# Mutating a minibinder against phosphocarrier protein HPr

The target was the phosphocarrier protein HPr from Clostridia.

Target sequence: MVTEKITVLNPSGLHARPASNFVQTTGQFKSTVHFSKGGNIYNGKSILSVLSACVKYKDEIELQINGSDENKALDFISAAIKNGLGEEIKG

Starting binder: SYRFYMRLLRILKKYAPFLPKNVAKTLFKALKMLEGDEPRDIFDVMRLELEKLISKYKNVPGAERTVRVLKTTLSRFTEAYEDYRNN

The predicted pose of the binder on its target:
Amino acid sequence: MVTEKITVLNPSGLHARPASNFVQTTGQFKSTVHFSKGGNIYNGKSILSVLSACVKYKDEIELQINGSDENKALDFISAAIKNGLGEEIKG
Amino acid sequence: SYRFYMRLLRILKKYAPFLPKNVAKTLFKALKMLEGDEPRDIFDVMRLELEKLISKYKNVPGAERTVRVLKTTLSRFTEAYEDYRNN
């Protein structure tokens, strides 16, 4: 298992479009993908779970990735989040 | 955008009785969480959820009706979105 803490800088957080892009990204990997926020754990491959997390601008999440491709998944997914998941981010 | 949301809700209500209760519940939950969002985003999220469910049941023996109803629902959502885009 590998983990990384990431601050989400999407102006709308992980809602709607960035949430759908996140799930499409995580779905490319065999590893399980979860993230924690506020003491709760969410399934990063489930669009319903990601939306229910209500991740907002400047929220910190902790990615938790486990599987045969966990290192490649962490690198790719963390970069995708830091690059805004198809949106411009604000600092 | 509430007109598009309500159109998808009406479509889902029409086909939900032909789906397993847990499947219908998942789709209604997803749609309700998207109330107030832009039509493109509502459609994209619902398409992803429907595609996931279709994939889940596609090779399950005895689930042929569920797959057919999910595909019909997706087709109707797609038609509603295309109508929105063109008007």

All structures and changes in binding were computed, not measured.

## Asp41→Trp

Asp41, in binder helix 3, lay against target Ala16 and formed a salt bridge with target Arg17. With tryptophan there, predicted affinity was far lower. The mutant could not be placed reliably on the target, leaving the cause uncertain, and the starting design remained the parent.

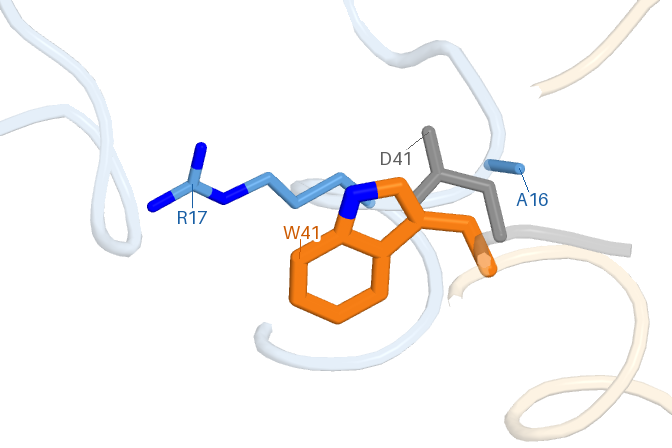
Asp41→Trp beside target Ala16 and Arg17, with the old side chain gray, the new one orange and target residues blue. In every panel, a dashed line is a polar contact in that particular model; some don't hold up in repeat predictions, and the text doesn't count them.

## Asp37→Tyr

Asp37, in a binder loop, touched and hydrogen-bonded to target His15. Tyrosine was predicted to weaken binding. No dependable model of the complex emerged, but losing that hydrogen bond was a plausible cause.

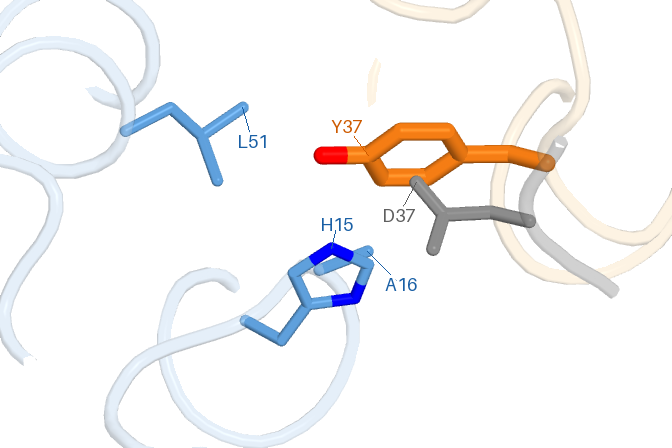
Asp37→Tyr with target His15, Ala16 and Leu51.

## Lys29→Tyr, Asp37→Tyr and Val45→Tyr

Tyrosines replaced three binder residues: Lys29 in helix 2, which touched target Leu48; Asp37, bonded to target His15; and Val45 in helix 3, which met target Ala16 and Ile47. Predicted affinity was much lower. The binding geometry was uncertain, and the three effects could not be separated.

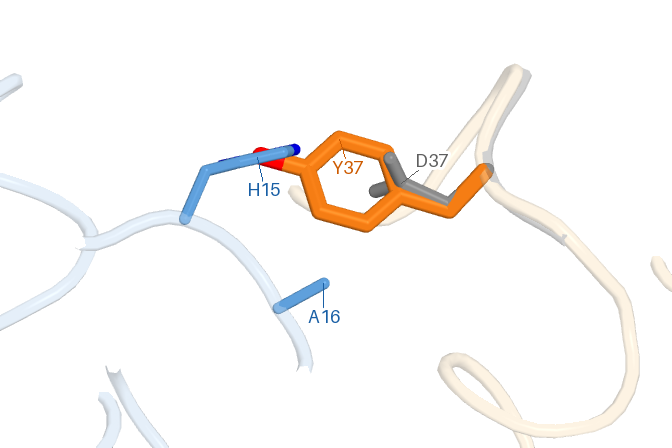
Asp37→Tyr near target His15 and Ala16, with the mutant laid onto the parent's pose.

## Lys52→Glu

Lys52, in binder helix 3, only grazed target Ser46. Glutamate was predicted to strengthen binding greatly, and this mutant became the parent.

Glu52 rested against Ser46 and hydrogen-bonded to the backbone of target Ile47. Binder Leu48 also reached Ile47, although contacts from binder Met33 to target Ser52 and binder Arg40 to target Arg17 disappeared. Backbone NH groups at the start of a helix often lack partners, which probably made this site suit a carboxylate.

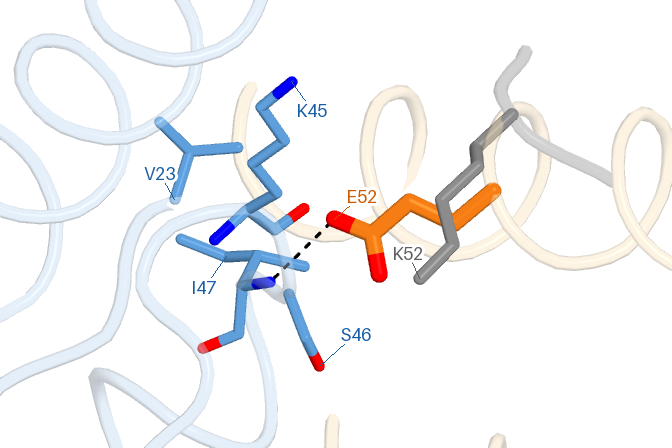
Lys52→Glu with target Val23, Lys45, Ser46 and Ile47.

## Glu52→Leu

Leucine replaced the binder glutamate that engaged target Ser46 and Ile47. The predicted affinity was far lower than the parent's. Leu52 still touched Ser46, but the backbone hydrogen bond was gone, as was the bond from binder Asp37 to target His15. Filling the space was apparently no substitute for accepting a hydrogen bond.

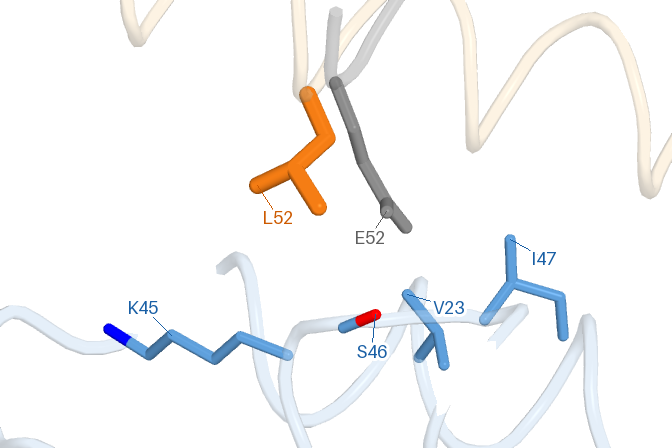
Glu52→Leu beside target Ser46 and Ile47.

## Asp37→Tyr with Glu52 present

Binder Asp37, still bonded to target His15, was again changed to tyrosine. In this parent, the mutation was predicted to weaken binding sharply. Tyr37 left His15 for target Ala16, while binder Ala30, Arg40 and Val45 gained contacts with target Leu48, Arg17 and Leu51, respectively. The added packing seemingly could not repay the lost polar interaction.

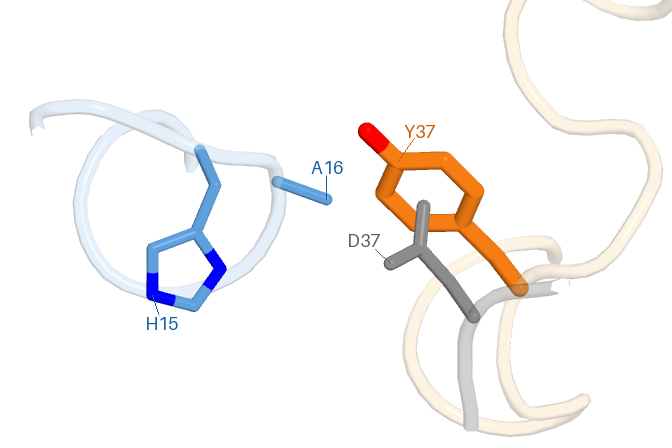
Asp37→Tyr with target His15 and Ala16.

## Asp41→Asn

Binder Asp41, which leaned on target Arg17 in this parent, became its neutral counterpart, asparagine. Predicted affinity was much lower. Asn41 touched target Ala16 instead, and binder Asp37 lost its hydrogen bond to target His15. Since size hardly changed, the result suggested that negative charge near Arg17 helped in this parent.

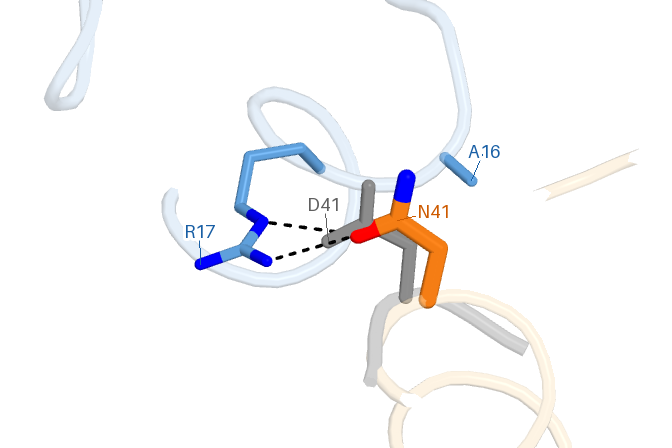
Asp41→Asn beside target Ala16 and Arg17.

## Ala30→Lys, Asp37→Leu and Leu48→His

This mutant altered binder Ala30 in helix 2, which skimmed target Leu48; Asp37, the partner of target His15; and the binder's own Leu48 in helix 3, which nestled among target Ser20, Val23, Gln24 and Ile47. The combination was predicted to weaken binding greatly.

The binder sat differently. Its Lys30 hydrogen-bonded to target Ser20, Asn21 and Gln24, its Leu37 met target Ile47, Leu48 and Leu51, and its His48 touched target Arg17. Replacing two anchoring residues together may have undone the original arrangement.

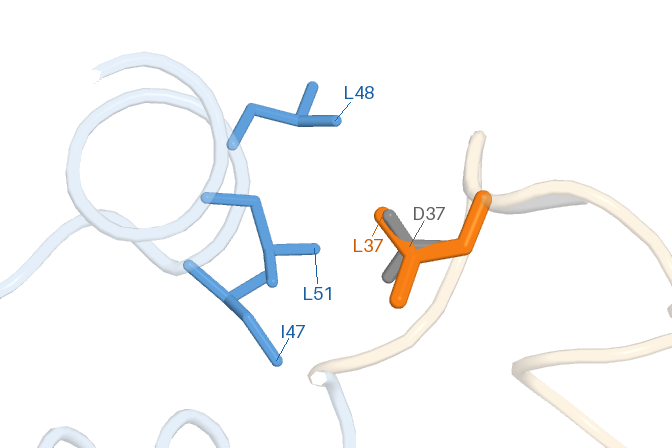
Asp37→Leu with target Ile47, Leu48 and Leu51, the parent laid onto the new pose.

## Asp41→Tyr

Tyrosine took the place of binder Asp41, next to target Arg17. Predicted affinity was far lower, and no reliable binding geometry was found. Like tryptophan, tyrosine removed the charge and added a large ring, either of which could have been responsible.

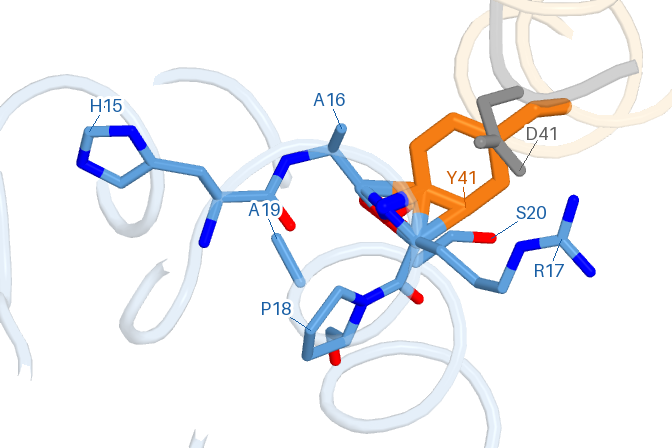
Asp41→Tyr with the target stretch from His15 to Ser20.

## Leu48→Ala

Binder Leu48, in contact with target Ser20, Val23, Gln24 and Ile47, was shortened to alanine. This was predicted to weaken binding severely. The complex could not be modelled with confidence, but a methyl group was probably too small to cover the surface that leucine had buried.

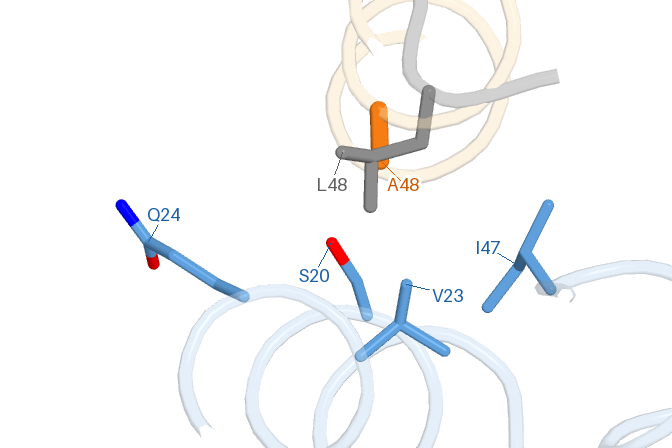
Leu48→Ala with target Ser20, Val23, Gln24 and Ile47.

## Val45→Met

Binder Val45 lay against target Ala16 and Ile47. With methionine in its place, predicted affinity was much lower. There was no trustworthy structure to explain the loss, though the longer side chain may have crowded a closely fitting part of the interface.

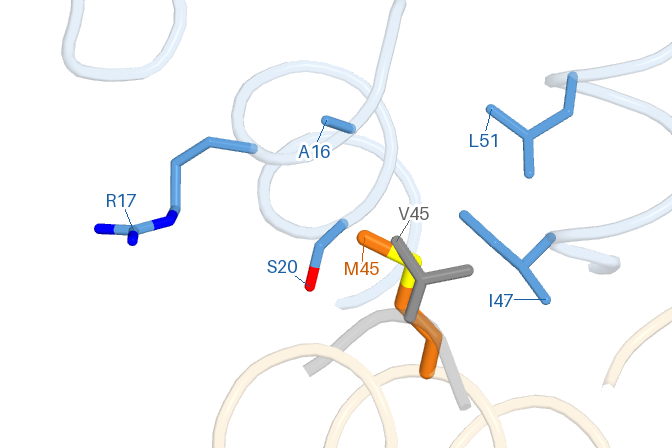
Val45→Met among target Ala16, Arg17, Ser20, Ile47 and Leu51.

## Thr26→Ile, Ala30→Val and Arg40→Lys

Thr26 and Ala30, in binder helix 2, only brushed target Leu48, while Arg40 in helix 3 held a positive charge near target Arg17. Changing them to isoleucine, valine and lysine gave higher predicted affinity, and all three mutations were carried forward.

Ile26 settled against target Leu48, Val30 lightly touched target Leu48 and Leu51, and Lys40 had no lasting contact. Binder Leu34 also reached target Ala16, and binder Glu52 hydrogen-bonded to target Ser46. Better hydrophobic packing and less repulsion were both plausible, but no mutation was tested alone.

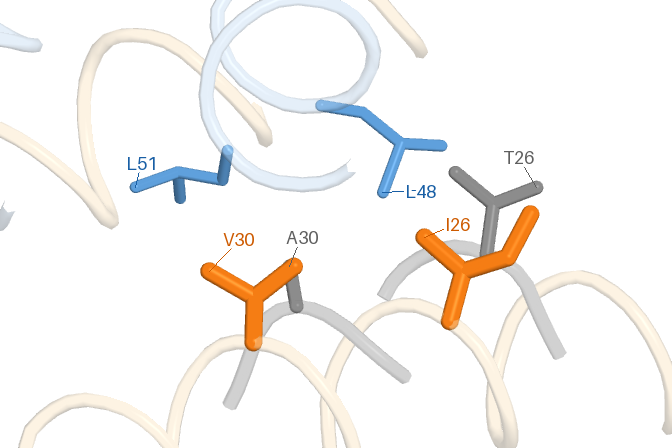
Thr26→Ile and Ala30→Val with target Leu48 and Leu51.

## Leu34→Val, Asp41→Gly and Glu49→Asn

Three binder residues were made smaller: Leu34 in helix 2, which touched target Ala16; Asp41, salt-bridged to target Arg17; and Glu49 in helix 3, which touched target Ile47. Predicted affinity was essentially unchanged, so the parent was retained.

Val34 kept the Ala16 contact, Gly41 and Asn49 scarcely reached the target, and binder Val30 closed onto target Leu48. The salt bridge thus appeared dispensable in this combination, although a gain elsewhere could have masked its loss.

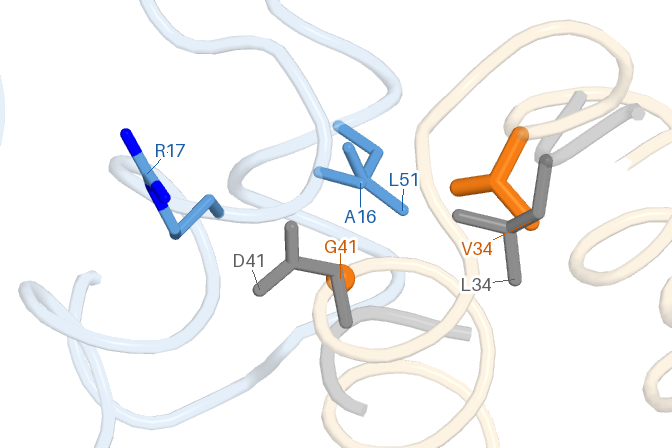
Asp41→Gly and Leu34→Val with target Ala16, Arg17 and Leu51.

## Leu48→Phe

Phenylalanine replaced binder Leu48 on the patch formed by target Ser20, Val23, Gln24 and Ile47. It was predicted to weaken binding greatly. The ring kept only Val23 and Gln24, and binder Glu52 lost its hold on target Ser46. Binder Lys29 met target Leu48, while binder Lys40 approached the like charge of target Arg17. The bulkier residue probably pushed the binder out of position.

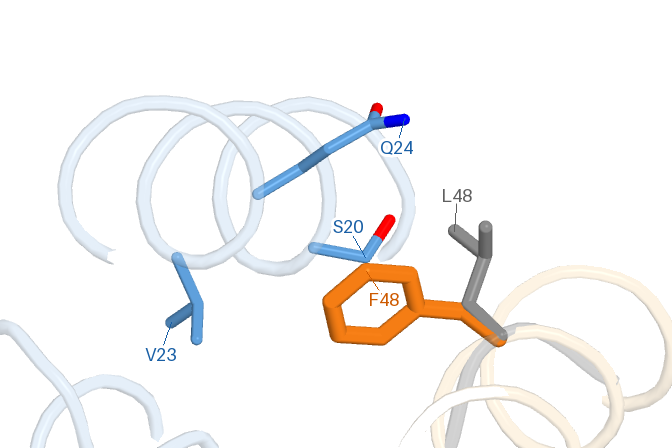
Leu48→Phe with target Ser20, Val23 and Gln24, the parent laid onto the new pose.

## Glu52→Arg

Binder Glu52, hydrogen-bonded to target Ser46, was changed to arginine. Predicted affinity was far lower. Arg52 made no stable contact and binder Leu48 lost target Ile47, although binder Val30 gained target Leu48 and binder Met33 gained target Ser52. Like lysine and leucine, arginine lacks the side-chain hydrogen-bond acceptor that this site seemed to prefer.

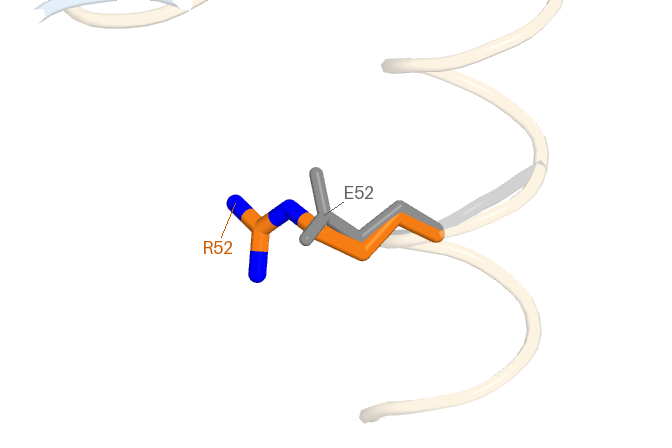
Glu52→Arg, with the parent laid onto the new pose and no target residue close enough to draw.

## Glu49→Ala

Binder Glu49, lying against target Ile47, was trimmed to alanine. The mutation was predicted to strengthen binding and was kept.

Ala49 made only glancing contact with target Ile47 and Leu48. However, binder Glu52 now touched target Leu48 and hydrogen-bonded to its backbone, and binder Val30 pressed against target Leu51. Removing a charge beside hydrophobic residues may have let these neighbours settle closer.

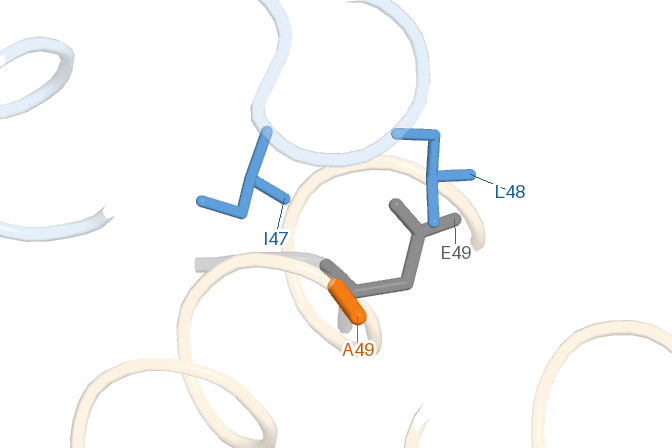
Glu49→Ala beside target Ile47 and Leu48.

## The resulting design

The best design carried Thr26→Ile, Ala30→Val, Arg40→Lys, Glu49→Ala and Lys52→Glu. Its predicted affinity was far higher than that of the starting binder, and its interface was modelled with confidence.

Final binder: SYRFYMRLLRILKKYAPFLPKNVAKILFKVLKMLEGDEPKDIFDVMRLALEELISKYKNVPGAERTVRVLKTTLSRFTEAYEDYRNN

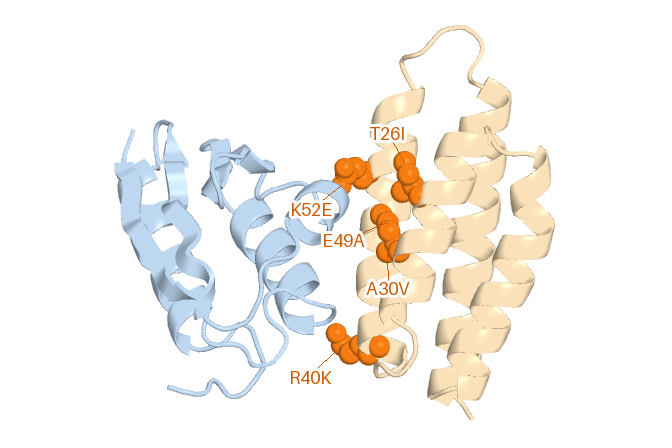
The whole final complex, with the target pale blue, the binder pale orange and side chains that differ from the start as orange spheres.

## What HPr wants from a binder

The predictions favored glutamate at binder position 52, accepting hydrogen bonds from target Ser46 and the backbone of target Ile47 and Leu48. Lysine, arginine and leucine all fared much worse. They also favored aspartate at binder position 37, facing target His15, and at 41, facing target Arg17. Asparagine and aromatic rings were costly at 41, although glycine was tolerated alongside two other mutations.

Hydrophobic contacts appeared to depend on size. Binder position 48 favored leucine over alanine or phenylalanine, and position 45 favored valine over methionine. In binder helix 2, Ile26, Val30 and Met33 covered target Leu48 and Leu51, though the first two were tested only together with Lys40.

Overall, the predictions favored keeping these polar anchors and medium-sized hydrophobic groups while avoiding aromatic bulk at binder positions 37, 41 and 48, glutamate at 49, where alanine served better, and possibly positive charge close to target Arg17.